The target is a protein from Halalkalicoccus that contains a TrmB transcription regulator N-terminal domain, and the sequence used here may be just one domain of it.

Target sequence: MNEKKEYMSNAGRKPRVTDDELIDTIRQLTDTNENIVVTTPEITDELPIAQRSVYDRLIKLNDEERVQKKKVGARAIVWWVNADE

The site runs from an acidic, polar helical stretch (target D24 to N33, plus E42) through a loop (target E34 to T39) to strands bearing target K70, V72, V78 and W80. The binder is an antibody Fv, numbered sequentially along each chain.

Starting design: VH: QVQLVQSGAEVVKPGASVKVSCKASGYDILIQITHWVRQAPGQGLEWIGSIVALLGIMNYAQKFQGRATLTVDTSISTAYMELSRLRSDDTAVYYCTRFVFSPTIRRYVWGKGTTVTVSS VL: DIVMTQTPLSLSVTPGQPASISCKSSQSLVSSYGNTYLSWYLQKPGQSPQSLIYKASNRASGVPDRFSGSGSGTDFTLKISRVEAEDVGVYYCGQSFRGTLTFGSGTKVEIK

The two are predicted to dock like this:
Amino acid sequence: MNEKKEYMSNAGRKPRVTDDELIDTIRQLTDTNENIVVTTPEITDELPIAQRSVYDRLIKLNDEERVQKKKVGARAIVWWVNADE
Amino acid sequence: QVQLVQSGAEVVKPGASVKVSCKASGYDILIQITHWVRQAPGQGLEWIGSIVALLGIMNYAQKFQGRATLTVDTSISTAYMELSRLRSDDTAVYYCTRFVFSPTIRRYVWGKGTTVTVSS
Amino acid sequence: DIVMTQTPLSLSVTPGQPASISCKSSQSLVSSYGNTYLSWYLQKPGQSPQSLIYKASNRASGVPDRFSGSGSGTDFTLKISRVEAEDVGVYYCGQSFRGTLTFGSGTKVEIK
């Protein structure tokens, strides 16, 4: 019963990483002021999916206002999640 | 590989200001926190403040509120700490430090320090 | 401000013997995700500080396994299982929780 409730999707191939897990990865990486923002490669290093998939998911989460982004110089995007206190 | 290169020693008079620089290489200084810490002769480490240039977030120790100003020039990857209204007890070595977080490195990287002497 | 209380202020240790340093914080250093933001640093004579331990118990890159950190919430310990001549210097604990970085007063370690 509990295992079936944990799977709300009936797709043949489940996402290896959920949106909540992606957001939690960002939160863990930015848990203190030691890393306030993270890059796509830094997030990818903690996850079992390809960097392109991480990027595409982050763009979608940003469109939904669940993840914040900023372009840094010409070369990089940094990501963070607003903290609830 | 991250290195922090600090400006050279300064001798200043009481009442003046000093501005110490800290140039980062290896990682983009914009997206990481830079801390400033000083050490008076024979004394322990004293935190001055921190800056994250990307987010415009600065934190200052209460003792340094209103006297210390932290800035970053991202075009030359350099952080600055300016301390005003100097007194003889501001004589210290001033360090910049940054916590490097990567798959292979998790540690504070420290500059070699800048000696500031306030001669009375 | 979070106050860090470090004991002892100095240690004189016979080479090859263990050493232990205590650090107490005025507030919990544990984040909502269970990470503990307590670090240990060594400042060797004439040098800038260097990282030993981060997140209470993780050795920084290149730090020998004779160094270990432990602790919970507000009470932390650095242990050196066998002190060597190169371990001489001043040891600091420091907290990096929530935008600040404050230090204990330091523990000077010397060889007898």

Initially, the heavy chain covers the loop and strands, while the light chain gathers around target D31 and E34. Every structure and binding outcome here is computed, not measured.

## Trial 1: heavy F101M, light N35L

Heavy F101 in CDR-H3 rests against target L29 and N35, and light N35 in CDR-L1 hydrogen-bonds to target D31. With both changes, the binder is expected to bind less tightly. No reliable pose emerges. Losing either the ring or the polar partner could be responsible.

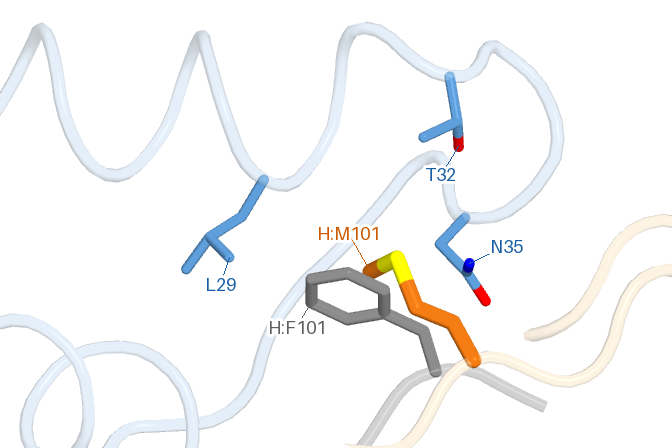
Heavy F101M near target L29, T32 and N35, with the old side chain gray, the new one orange and target residues blue. Dashes in these pictures mark polar contacts in a single prediction; the description keeps to bonds found in a majority of the models.

## Trial 2: heavy L55W, light S31Y

Heavy L55 in CDR-H2 touches target I36 and W80, and light S31 in CDR-L1 hydrogen-bonds to target D31. The predicted result is a loss relative to the running best. The pose is uncertain, though either larger ring might crowd the interface.

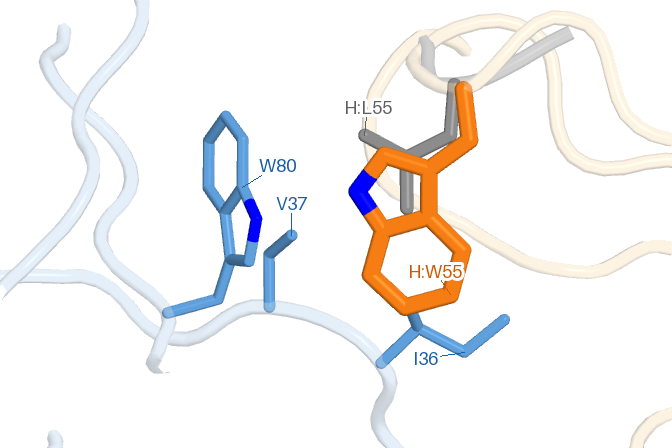
Heavy L55W, laid onto the earlier pose, with target I36, V37 and W80.

## Trial 3: heavy M58I

Heavy M58 in CDR-H2 has no lasting target contact. With M58I, predicted binding holds steady. The variant cannot be placed confidently, but a swap away from the target plausibly matters little.

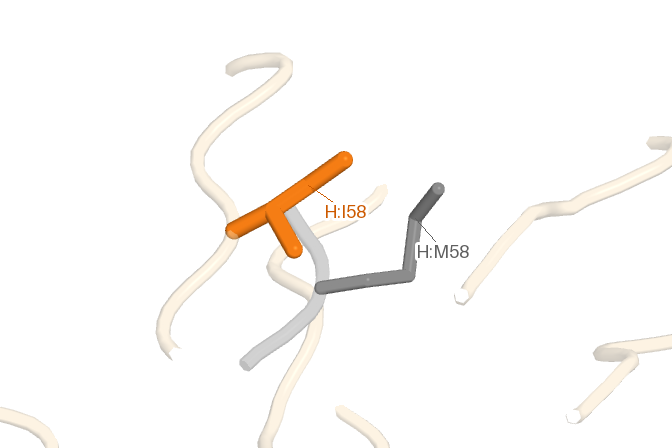
Heavy M58I, with no target residue near enough to draw.

## Trial 4: light S96Q

Light S96 in CDR-L3 hydrogen-bonds to target E34. With S96Q, the binder is expected to bind less tightly. No dependable pose is found. Glutamine can also donate hydrogen bonds, but may be too long for this space.

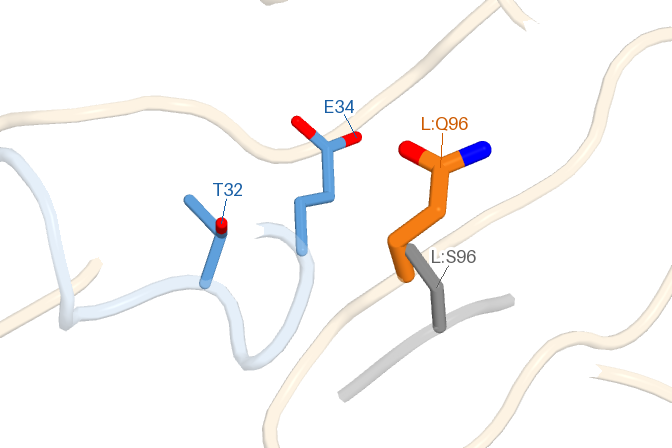
Light S96Q beside target T32 and E34.

## Trial 5: light F97W

Light F97 in CDR-L3 makes no consistent contact with the target. For F97W, the prediction is parity with the running best. The tryptophan grazes target N33, while heavy Y108 and light S96 lose their hydrogen bonds to target E34. Those bonds may therefore be individually less important than they look.

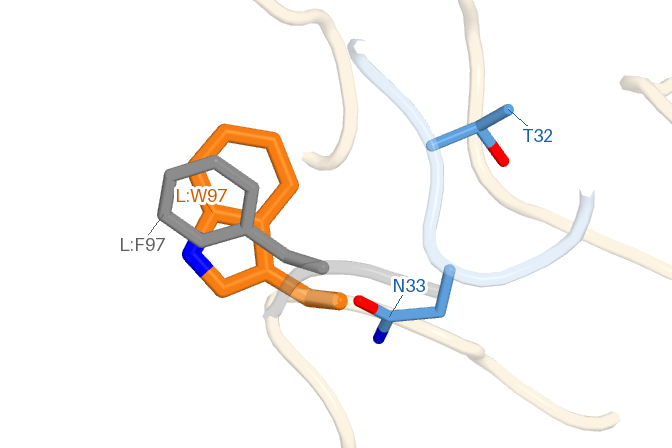
Light F97W beside target T32 and N33.

## Trial 6: light S31L

Light S31 offers its hydroxyl to target D31. With S31L, modelled binding is about unchanged. Leucine leans on that aspartate, and light Y33 loses contact with it. The serine's hydrogen bond appears replaceable.

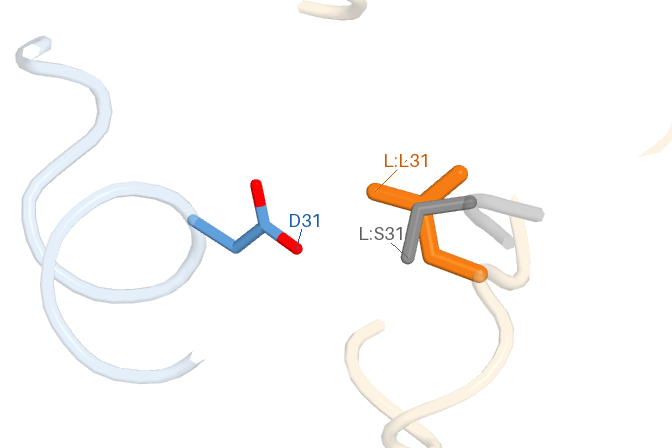
Light S31L beside target D31.

## Trial 7: heavy H35L

Heavy H35 in CDR-H1 only brushes target N33. With H35L, the binder is expected to bind about as tightly. The new pose is unresolved, but the histidine probably contributes little.

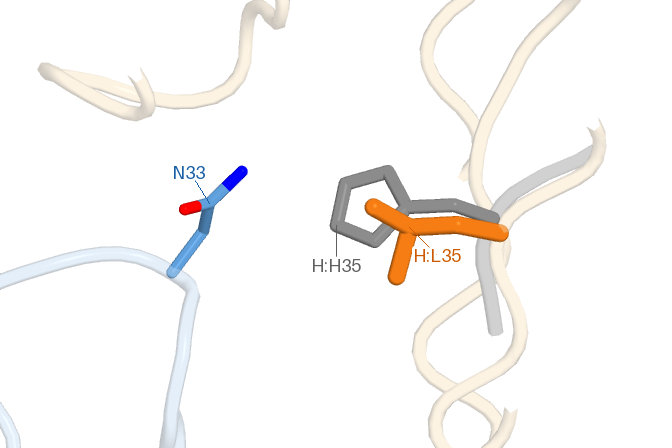
Heavy H35L, laid onto the earlier pose, with target N33.

## Trial 8: heavy I33V

Heavy I33 in CDR-H1 lies against target N33 and E34. The computed result for I33V is level with the running best. Valine touches target N33 and I36, and light Y37 loses its hydrogen bond to target D31. Either branched side chain seems adequate here.

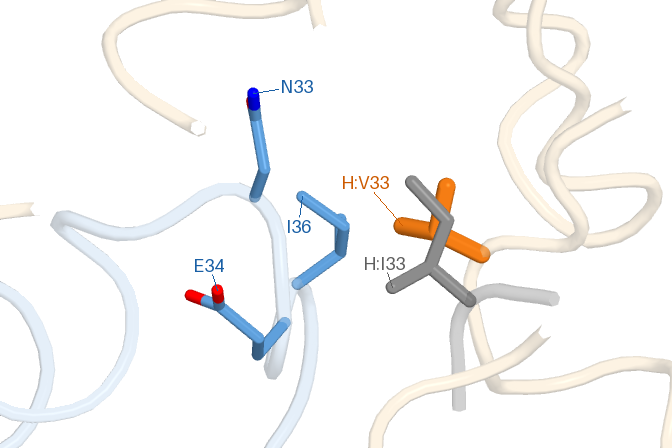
Heavy I33V with target N33, E34 and I36.

## Trial 9: heavy V52R/F101N

Heavy V52 in CDR-H2 contacts target I36, and heavy F101 contacts target L29 and N35. With V52R/F101N, predicted binding weakens. There is no trustworthy pose. Both changes put polar groups where hydrophobic ones sat, so either could be costly.

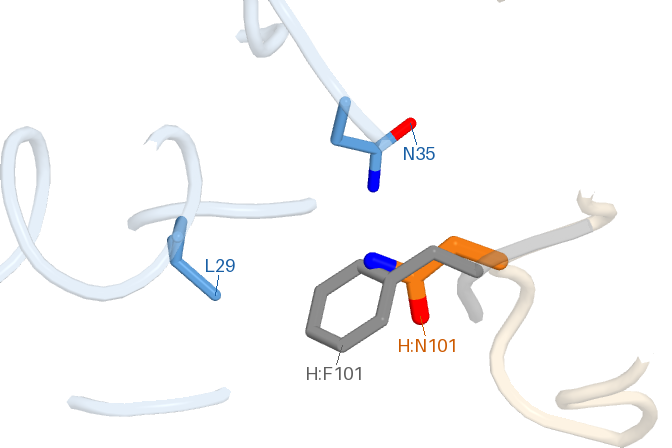
Heavy F101N, laid onto the earlier pose, with target L29 and N35.

## Trial 10: light Y37F/R98Q

Light Y37 in CDR-L1 hydrogen-bonds to target D31 and sits against target D31, T32 and E34. Light R98 in CDR-L3 has no stable contact. With Y37F/R98Q, the binder is expected to bind about as tightly. Phenylalanine keeps the contacts with target D31 and T32, and glutamine skims target N33. The hydroxyl looks dispensable, although the second change could mask a cost.

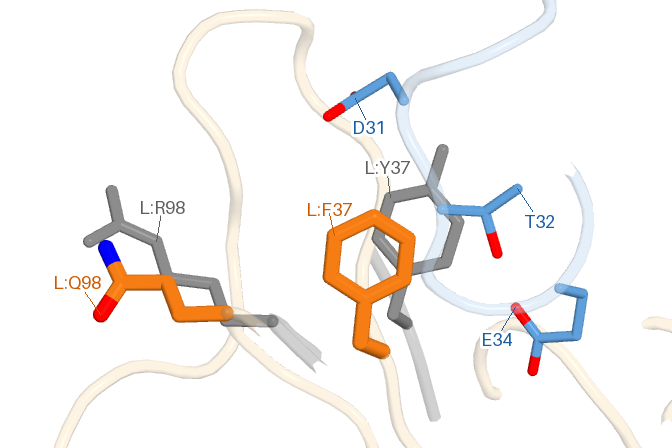
Light Y37F/R98Q with target D31, T32 and E34.

## Trial 11: heavy Q32Y, light Y37F

The running best is still the starting design. Heavy Q32 in CDR-H1 scarcely reaches target N35, and light Y37 meets target D31, T32 and E34. The predicted result is a gain over the running best, and both changes are carried forward.

Heavy Y32 lies against target N35 and E42 and hydrogen-bonds to the glutamate, while light F37 stays on target D31 and T32. Light N35 gains a hydrogen bond to target Q28, and heavy L55 leaves target W80. The tyrosine's reach toward an acidic partner is a plausible explanation, but neither change is tested alone.

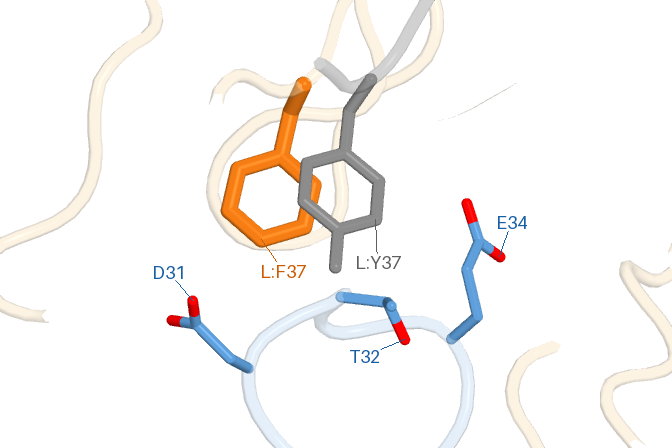
Light Y37F with target D31, T32 and E34.

## Trial 12: heavy V52L

Heavy V52 rests on target I36. With V52L, predicted binding improves greatly, and the change is kept.

Leucine touches the same isoleucine, but its neighbours rearrange. Heavy I31 and I33 gain backbone hydrogen bonds to target N35, and heavy I33 shifts from target E34 to I36. Heavy Y32 and L55 lose contact with target N35 and I36, respectively. One extra carbon probably fills the space better and helps CDR-H1 settle against the target loop.

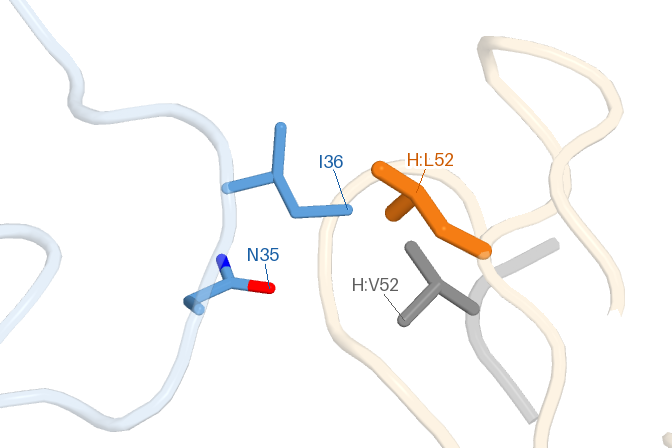
Heavy V52L with target N35 and I36.

## Trial 13: light F37N

Light F37 now lies against target D31 and E34. With F37N, the binder is expected to bind less tightly.

Asparagine hydrogen-bonds to target D31, and heavy Y108, light Y33 and light S96 pick up contacts. However, light K55 loses its salt bridge with target E34 and its hydrogen bond to the backbone of target T32. The ring, which tyrosine and phenylalanine share, seems to matter more here than a hydrogen bond.

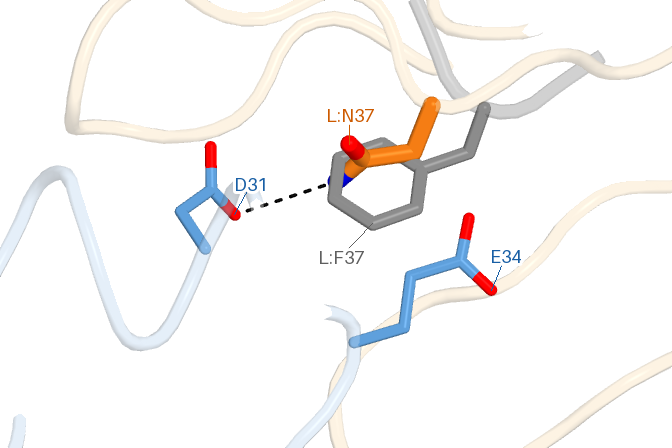
Light F37N with target D31 and E34.

## Trial 14: heavy L54V

Heavy L54 in CDR-H2 touches target K70 and V72 and makes a backbone hydrogen bond to the lysine. For L54V, the prediction is a gain over the running best, so valine stays.

The backbone bond survives, heavy V54 and L55 now meet target V37, and heavy L30 reaches target V72. Heavy I33 loses its backbone bond to target N35, and heavy I57 leaves target I36. The shorter side chain may let CDR-H2 sit more snugly on this hydrophobic patch.

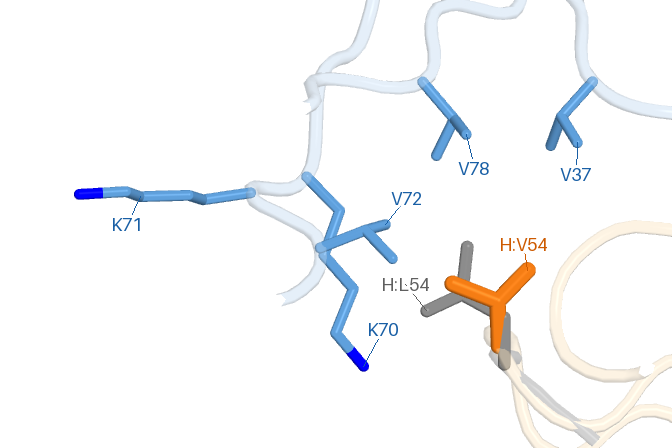
Heavy L54V with target V37, K70, V72 and V78.

## Trial 15: light S31G

Light S31 still hydrogen-bonds to target D31. With S31G, predicted binding holds steady. Glycine makes no persistent contact, and light Y33 no longer rests on target D24. As with leucine, the serine's bond appears optional.

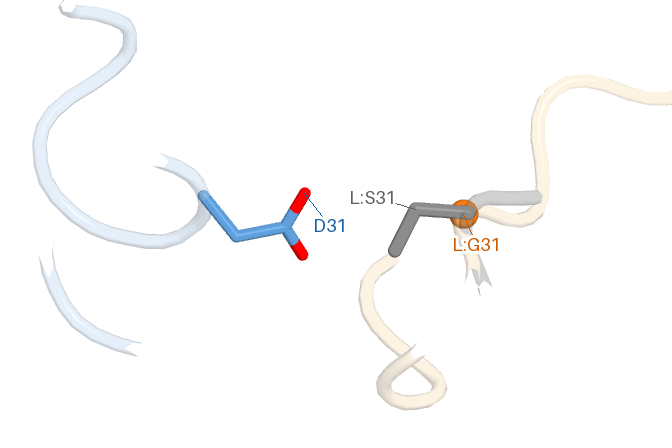
Light S31G beside target D31.

## Trial 16: heavy L52Y

Heavy L52 sits against target I36. With L52Y, the binder is expected to bind less tightly.

Tyrosine touches target N35 and I36, and heavy L55 returns to target I36. Heavy I33 trades its packing on target N35 for a backbone bond, and light Y33 comes off target D24. These contacts do not clearly explain the loss, but the ring may be too bulky where leucine fits.

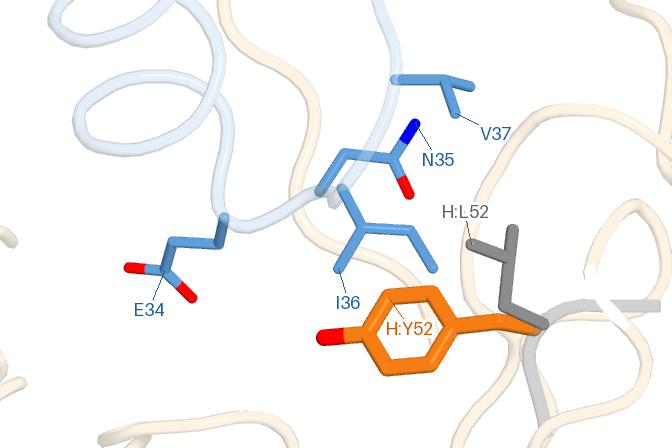
Heavy L52Y with target E34, N35, I36 and V37.

## The resulting design

The overall best comes from trial 14 and carries heavy Q32Y/V52L/L54V and light Y37F. Its interface is modelled with confidence, and it is predicted to bind far better than the starting design.

Final design: VH: QVQLVQSGAEVVKPGASVKVSCKASGYDILIYITHWVRQAPGQGLEWIGSILAVLGIMNYAQKFQGRATLTVDTSISTAYMELSRLRSDDTAVYYCTRFVFSPTIRRYVWGKGTTVTVSS VL: DIVMTQTPLSLSVTPGQPASISCKSSQSLVSSYGNTFLSWYLQKPGQSPQSLIYKASNRASGVPDRFSGSGSGTDFTLKISRVEAEDVGVYYCGQSFRGTLTFGSGTKVEIK

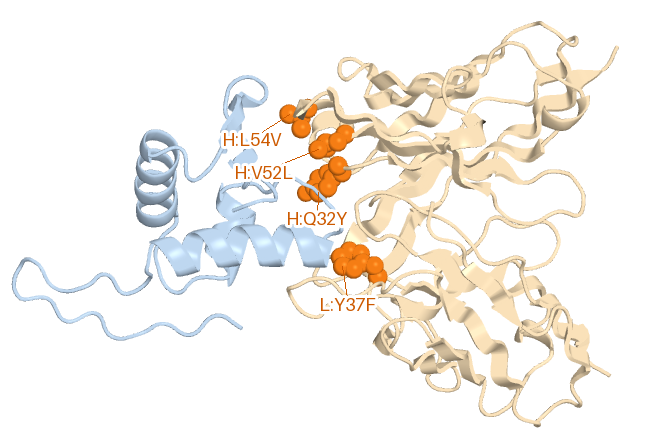
The whole final complex, with the target pale blue, the binder pale orange and side chains that differ from the start as orange spheres.

## What this target wants

Over target I36, V37 and the strands, the predictions favor carefully sized aliphatic side chains: leucine at heavy 52 and valine at heavy 54. Heavy L30, I31, I33 and L55 complete this surface, and backbone hydrogen bonds reach target N35 and K70.

On the acidic side, they favor an aromatic ring at light 37, against target D31 and E34, and a small side chain such as serine at light 96. The best model also pairs heavy Y32 with target E42, light K55 and heavy Y108 with target E34, and light Y33 and N35 with the helix, though their individual contributions are untested. Light 31 accepts serine, leucine or glycine.

The predictions argue against tyrosine at heavy 52, asparagine at light 37 and glutamine at light 96. Replacing heavy F101, or placing tryptophan at heavy 55, is also suspect, but only on the evidence of paired changes. Overall, they favor a close fit over additional hydrogen bonds.